Reading mutations at a minibinder interface

The target is the dinitrogenase iron-molybdenum cofactor biosynthesis domain-containing protein from Candidatus Acetothermia bacterium.

Target sequence: MRIAITSLGAGLGARLDPHFGKCKQLLIIDDNDRFDAWHSPTGGDSGGQGVSLAARLTGTECDAIITGVINPQAYDVLRESGIAVYLADKGSILELVELARNGSLQPSTREQVESSFSARSAECHQATDSG

Starting minibinder sequence: QRRYKDIVKQFDKLKEKAKDIDEYVKQLAIFLQDFYENYAEDPDYVSLEDLEEFYKKGKEAFEKYKKEHMTSLVRKAIEWGFDKIQEVIERRQ

Predicted structure:
Amino acid sequence: MRIAITSLGAGLGARLDPHFGKCKQLLIIDDNDRFDAWHSPTGGDSGGQGVSLAARLTGTECDAIITGVINPQAYDVLRESGIAVYLADKGSILELVELARNGSLQPSTREQVESSFSARSAECHQATDSG
Amino acid sequence: QRRYKDIVKQFDKLKEKAKDIDEYVKQLAIFLQDFYENYAEDPDYVSLEDLEEFYKKGKEAFEKYKKEHMTSLVRKAIEWGFDKIQEVIERRQ
């Protein structure tokens, strides 16, 4: 099972980066536990769309991706290509990959993706400067 | 200096909590990643001598448990972390 995961760091000891469209790293882990790391794969502050990253992933033969919040249109690109999408809000790469491989994760539905994405979009930034 | 000493204490606590060895080796992998990314390359934060000591202690834990208490994925995570720390040590000639 070849698994992609959005990561805060370049190694397997890192934690999940939940933001697919703005992830700092993307790791691709093969059946032999070798991995590649894509550094800043969305190209910086291009609006966090994630659709082009999803399109890049379709060429990698991944069976699944683990991430937290993903644009529903990027989700559609991945699902149309046969890539399962697992949503997690936090956790270590090691734990999440093990759970996906053991069949302990269920693929997310489009409704779950929409709900997760809408909740992120509804967040307000004005409260961060109250102090 | 102070922050490195706090990090060493956290590392030693991982060993003390090692009643669950499978969890300890996962935490070692996570600790190595975090240490490499945030501290290992800063000579003002950790001296070469301290970095070499940290590497030695971590390798001892790894060698002790690698045959019976690590999955392949956890082992590769730890190996990657040590390889990165060793690269820093070699650069600090």

Every structure and every effect on binding described here is predicted by computation, not measured.

With the starting design as the reference, what does the binder mutant Q33K/L73Q/W80R do?

Prediction: It ranks far worse, and it cannot be placed reliably on the target. In the reference, Q33 on binder helix 2 hydrogen-bonds to the backbone of target G11. On helix 4, L73 rests against target L12, D33, L94 and V97, and W80 against target A10, G11 and F35. Polar or charged replacements probably suit these largely nonpolar surfaces poorly, though no single mutation can be blamed.

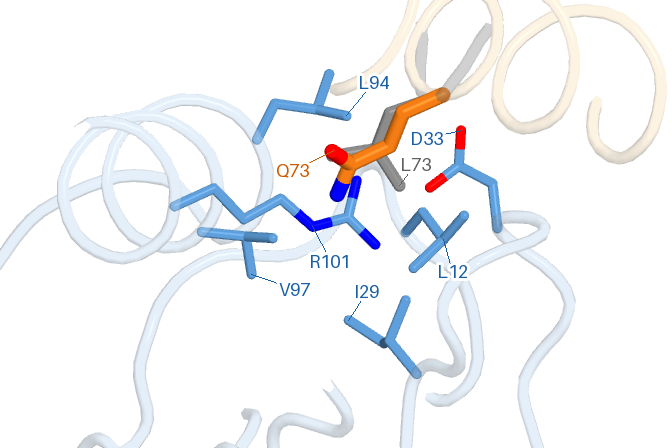
L73Q overlaid on the reference pose, with the old side chain gray, the new one orange and target residues, including L12, D33, L94 and V97, blue. In every panel, a dashed line is a polar contact in that particular model; some don't hold up in repeat predictions, and the text doesn't count them.

How does the binder fare with A29L/E37K/V74L?

Prediction: It is predicted to bind far more weakly, with no dependable pose. In the reference, binder A29 grazes target G13 and L94, V74 lies against that same L94, and E37 hydrogen-bonds to the backbone of target A10. The leucines may crowd the fit, and lysine cannot accept a hydrogen bond as glutamate can.

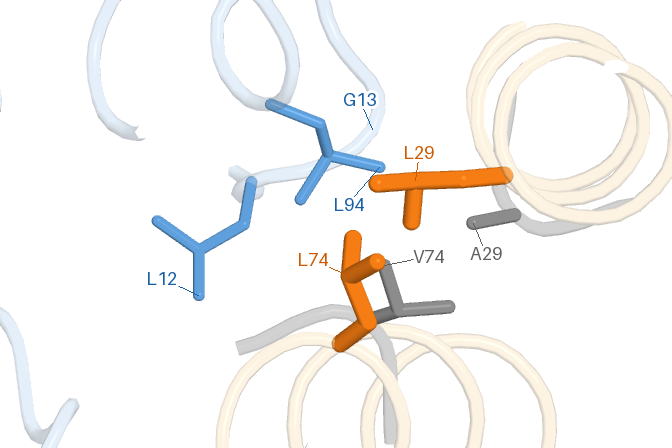
A29L and V74L overlaid on the reference pose, beside target L12, G13 and L94.

What follows from K76Y/W80L, both on binder helix 4?

Prediction: The mutant ranks far worse. Binder K76 touches only target D33, whereas Y76 also reaches L12, R34 and F35. But binder L80 keeps only target F35, giving up A10 and G11, and binder Q33 loses its hydrogen bond to G11. The lost hold on this target loop seems to outweigh both the tyrosine's contacts and the relief of a like-charge pairing between binder E23 and target E95.

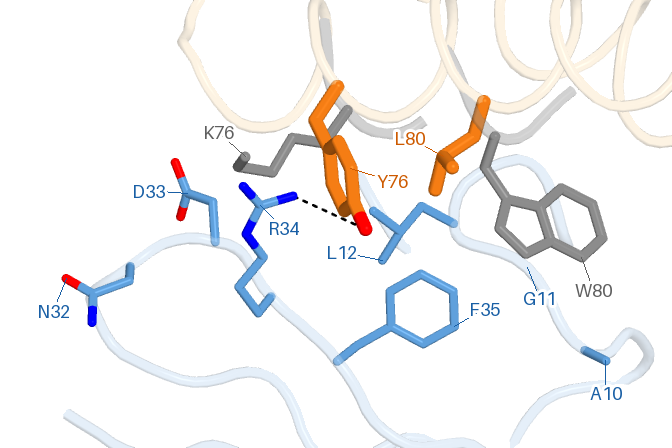
K76Y/W80L with target A10, G11, L12, D33, R34 and F35.

What happens when the binder takes K76L/A77V?

Prediction: The pair is predicted to be very harmful, and the pose becomes uncertain. In the reference, binder K76 lies against the acidic target D33, and A77 fits against target L12 and L94. Valine is nonpolar like those leucines, but its branched side chain may need more room than they leave.

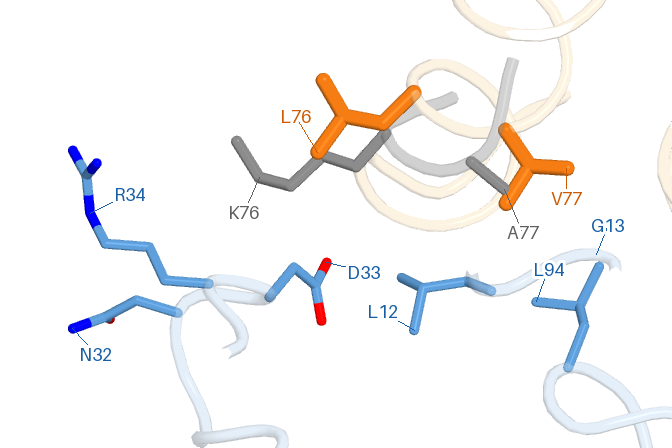
K76L/A77V near target L12, D33 and L94.

How does I30V/Q33L, on binder helix 2, compare with the reference?

Prediction: It is predicted to bind far worse, and no trustworthy complex emerges. Valine shortens binder I30, which contacts target S92. Leucine removes the amide through which binder Q33 bonds to the backbone of target G11, which could leave that loop without a polar partner.

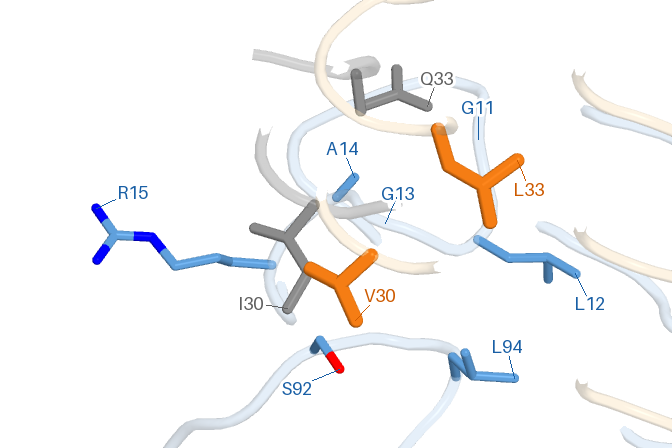
I30V/Q33L near target G11, G13, A14 and S92.

What is the effect of L73Y/A77D?

Prediction: This mutant ranks far worse and has no reliable placement. Binder L73 and A77 both meet target L12 and L94 in the reference. Burying an aspartate against leucines is likely to be costly, and tyrosine may be too large for the space at position 73.

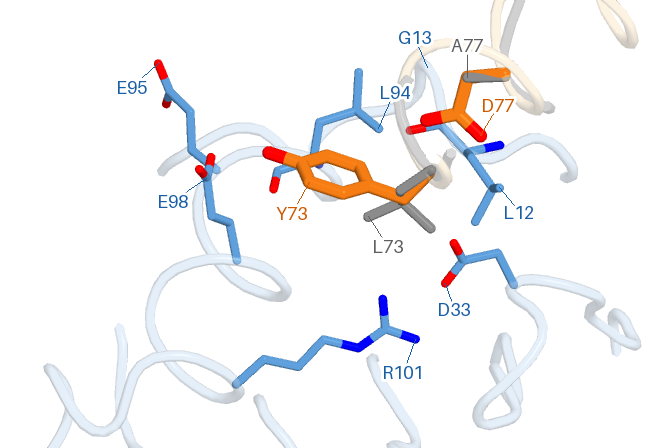
L73Y/A77D overlaid on the reference pose, with target L12, D33, L94 and E98.

Where does Q33M/W80Y leave the design?

Prediction: It is predicted to bind far more weakly, with its pose unresolved. Methionine is about as long as glutamine but is a poor hydrogen-bond partner for the backbone of target G11. Tyrosine keeps an aromatic ring at binder position 80, yet may cover target A10, G11 and F35 less well. Either mutation could be responsible.

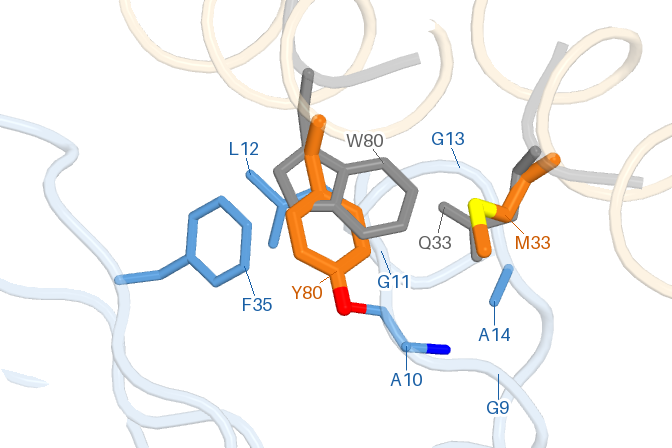
Q33M/W80Y with target A10, G11, G13, A14 and F35.

What does Q33E/E37S do on binder helix 2?

Prediction: The mutant is predicted to bind more tightly and becomes the reference. Binder E33 still lies against target G11, G13 and A14, and now hydrogen-bonds to the backbone of A10 as well as G11. Binder S37 gives up the old bond to A10 and makes no lasting contact, while binder E23 is no longer close to target E95. A carboxylate can accept hydrogen bonds from several backbone NH groups, which plausibly explains the gain, although Q33E is not tested alone.

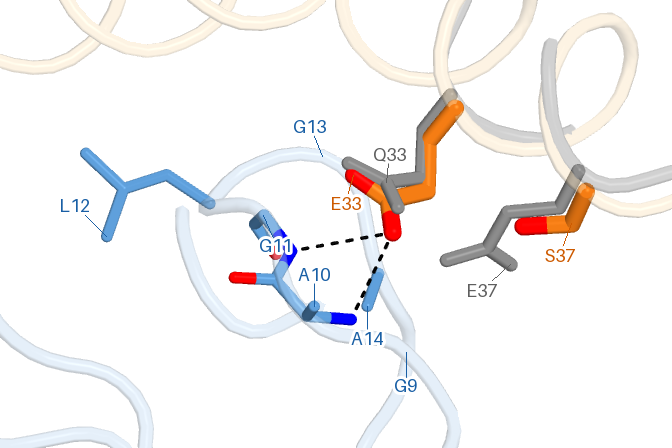
Q33E/E37S beside the target loop from G9 to A14.

With Q33E/E37S carried forward, how does A29P/I30K/W80F fare?

Prediction: It ranks worse. Binder P29 settles against target L94, but binder V74 loses its contact there. K30 only brushes target G13 and R15, and F80 keeps the tryptophan's partners, target A10, G11 and F35. Proline may disturb helix 2, or the smaller ring may fill its site less well.

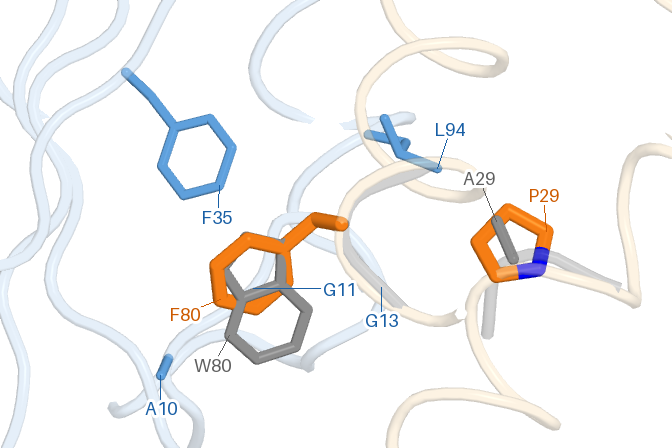
A29P and W80F with target A10, G11, G13, F35 and L94.

What about I30V/K76Q?

Prediction: The mutant is predicted to bind worse. Binder I30 lightly touches target G13, R15, S92 and L94, while V30 reaches only G13. Binder Q76 contacts target D33 as the lysine does, but without its positive charge. These small differences do not clearly explain the result.

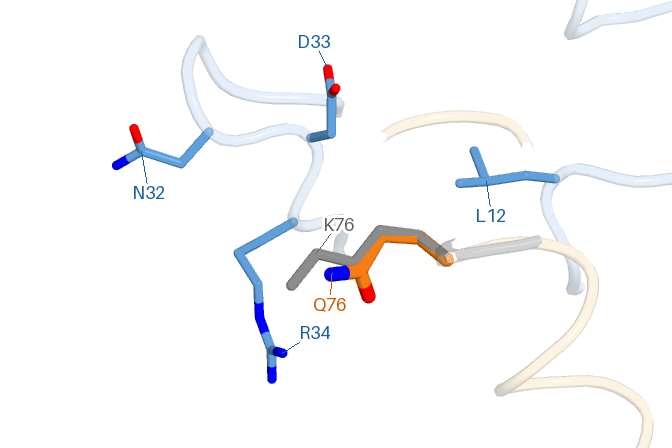
K76Q near target L12, N32, D33 and R34.

How does the binder respond to I30T/L73R?

Prediction: It ranks far worse and finds no convincing pose. Binder I30 is only a marginal contact, but L73 sits among target L12, L94 and V97. A long, charged arginine in that hydrophobic patch is the likelier cause, in keeping with the mutants containing L73Q and L73Y.

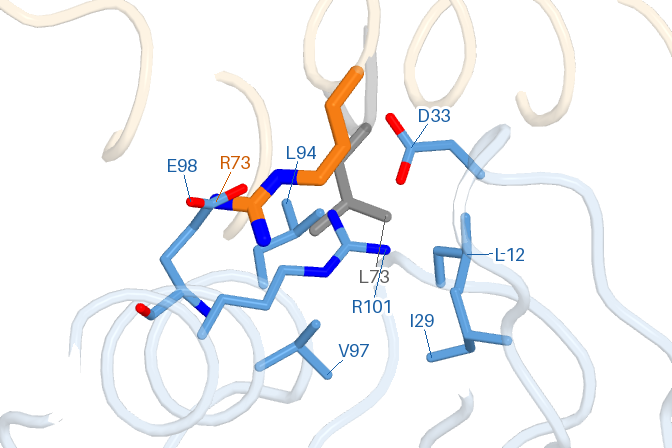
L73R overlaid on the reference pose, among target L12, D33, L94, V97 and R101.

What comes of E33D/A77V?

Prediction: These mutations are predicted to be very harmful, leaving the pose in doubt. Aspartate keeps the charge of binder E33 but is a carbon shorter, so it may not reach the backbone of target A10 and G11. However, A77V, facing target L12 and L94, also appears in an earlier large loss and could account for this one.

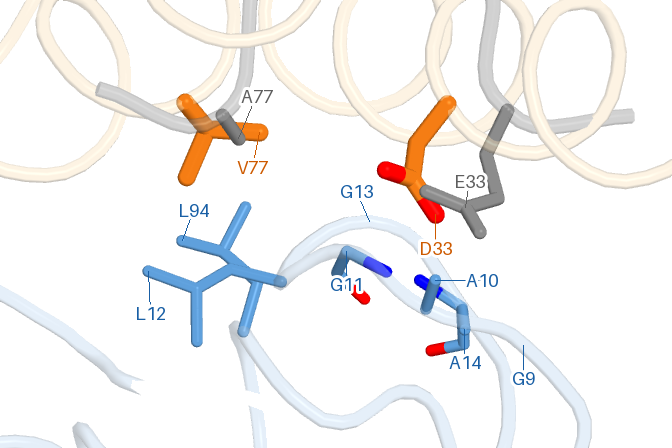
E33D/A77V with target A10, G11, L12 and L94.

How does I30V/S37E/D50E compare?

Prediction: It ranks better and becomes the reference. Restored binder E37 hydrogen-bonds to the backbone of target A10, and binder E33 adds a bond to the backbone of target G13. V30 skims target G13, R15 and S92, and position 50 on binder helix 3 has no stable target contact before or after. Having both glutamates on the loop is a reasonable explanation, though the mutations are not separated.

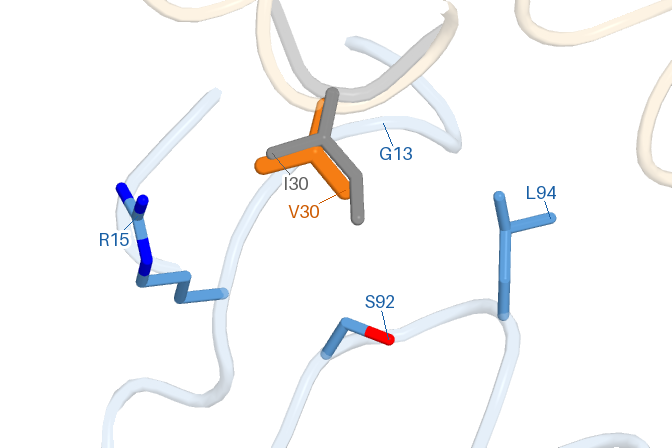
I30V near target G13, R15, S92 and L94.

On this reference, what does E33Y/K76S do?

Prediction: The mutant is predicted to bind far more weakly. Binder Y33 lies along target G9, G11, G13 and A14 but makes none of the glutamate's hydrogen bonds. Binder E37 also loses its bond to target A10, and L73 its contact with target L12. A new hydrogen bond from binder S76 to the backbone of target D33 apparently cannot make up for this.

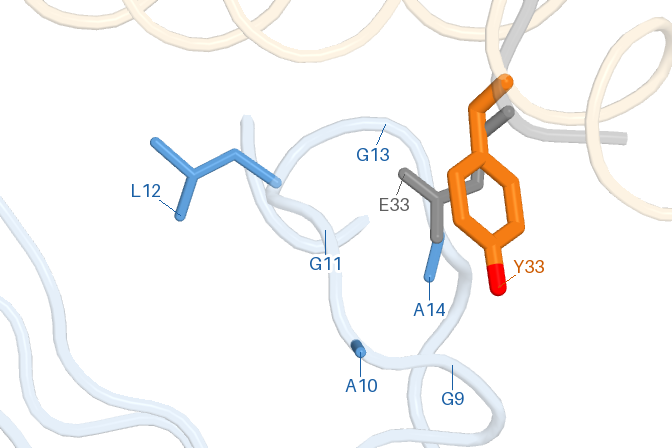
E33Y beside the target loop from G9 to A14.

What is the result of V8L/K76Q?

Prediction: The pair is predicted to be harmless, ranking about the same, and is not carried forward. Position 8 on binder helix 1 makes no lasting target contact with either residue, and Q76 still rests on target D33. A positive charge at binder position 76 therefore seems dispensable, at least in this setting.

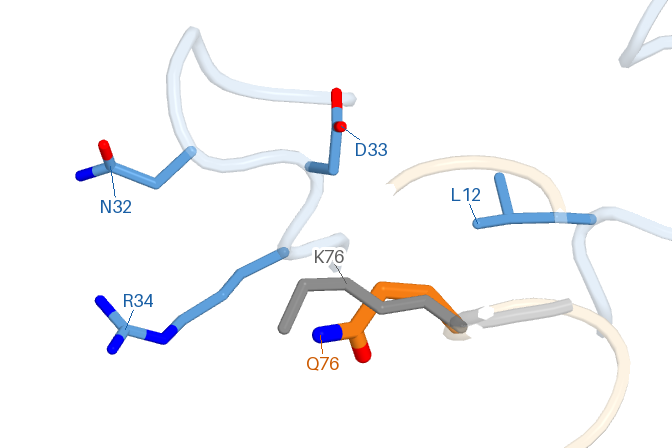
K76Q with target L12, N32, D33 and R34.

What happens with A77Y/W80V?

Prediction: The design ranks far worse, and its position on the target is uncertain. Tyrosine probably overfills the space where binder A77 meets target L12 and L94. Valine, in turn, offers little of the broad surface that binder W80 lays across target A10, G11 and F35.

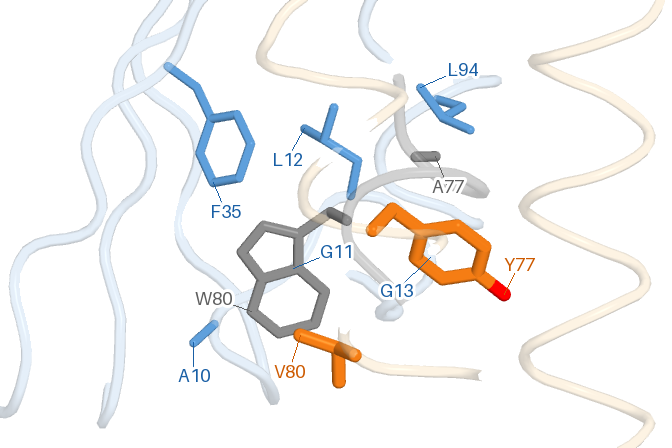
A77Y/W80V near target A10, G11, L12, F35 and L94.

How does A29H/E37G/S72K fare?

Prediction: It is predicted to bind far worse, without a credible pose. The mutations remove the side chains that hydrogen-bond binder E37 to the backbone of target A10 and binder S72 to target D33. Histidine may also crowd target G13 and L94, and glycine may loosen helix 2, so several causes are possible.

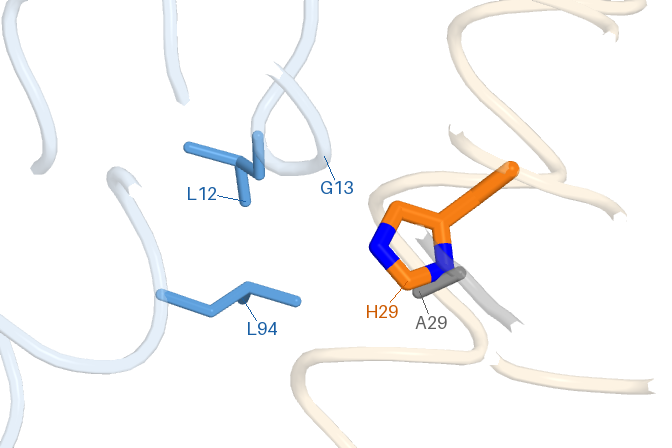
A29H near target L12, G13 and L94.

What does K57I/G81S, on binder helices 3 and 4, do?

Prediction: The pair is predicted to be helpful, and this mutant becomes the reference. Neither position makes a persistent target contact before or after, so their contacts do not explain the gain. Replacing a flexible glycine next to binder W80 might steady helix 4, but that is conjecture.

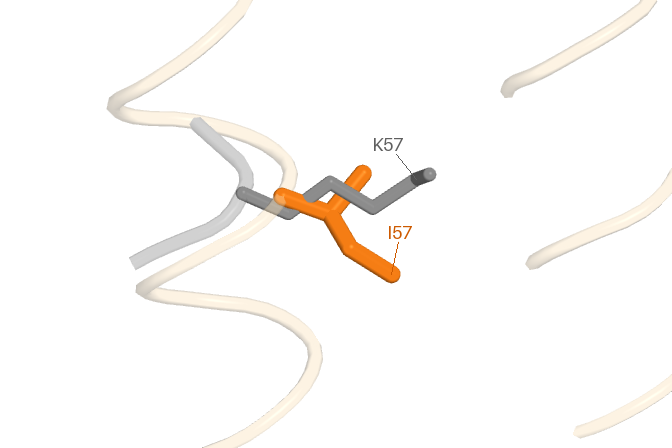
K57I on the binder, with no target residue near enough to be drawn.

What is the effect of V30N/E33L?

Prediction: The mutant ranks far worse. In the reference, binder E33 hydrogen-bonds to the backbone of target A10, G11, G13 and A14, whereas L33 merely leans on G13 and A14. Binder N30 loses the valine's light touch on target G13, R15 and S92. As with Q33L, the missing hydrogen bonds are the likely cause.

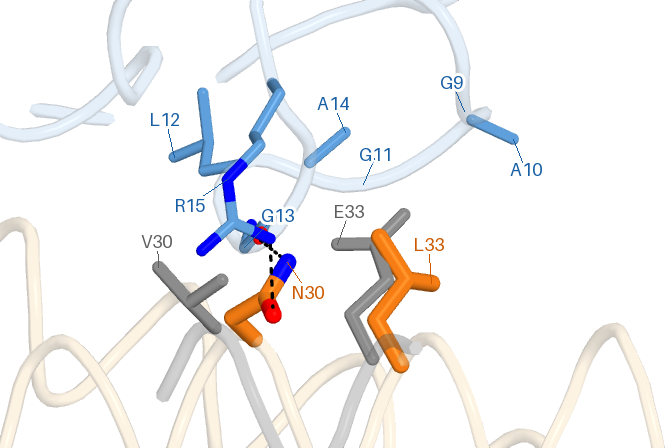
V30N/E33L with target A10, G11, G13, A14 and R15.

The best design overall is the reference reached with K57I/G81S. It differs from the start by I30V/Q33E/D50E/K57I/G81S, ranks far better than the start and has a confidently predicted interface.

Final sequence: QRRYKDIVKQFDKLKEKAKDIDEYVKQLAVFLEDFYENYAEDPDYVSLEELEEFYKIGKEAFEKYKKEHMTSLVRKAIEWSFDKIQEVIERRQ

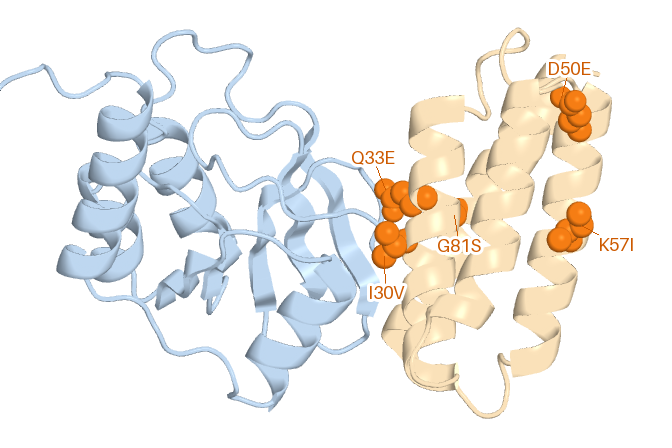
The final complex, with the target pale blue, the binder pale orange and side chains that differ from the start as orange spheres.

The predictions favor a binder that offers hydrogen-bond acceptors to the backbone of the target loop from A10 to A14. Glutamate at binder position 33 makes most of these bonds, and the best design pairs it with E37. Mutants with lysine, leucine, methionine, tyrosine or the shorter aspartate at position 33 all rank far worse.

On binder helix 4, the predictions favor nonpolar side chains of the original sizes: leucine at 73 against target L12, L94 and V97, valine at 74 against L94, a small alanine at 77 against L12 and L94, and a broad tryptophan at 80 across A10, G11 and F35. The best design also keeps hydrogen bonds to target D33 from binder S72 and the L73 backbone, along with a salt bridge from binder K26 to target E98 that no mutant tests. Binder positions 30 and 76 look more tolerant, accepting valine and glutamine respectively in some combinations, though not in the mutant that pairs them.

The predictions disfavor charged or polar residues at binder positions 73 and 77, extra bulk at 29 and 77, and smaller or charged replacements for W80. Because every mutant carries several mutations, these preferences are inferred from recurring patterns and not from isolated effects.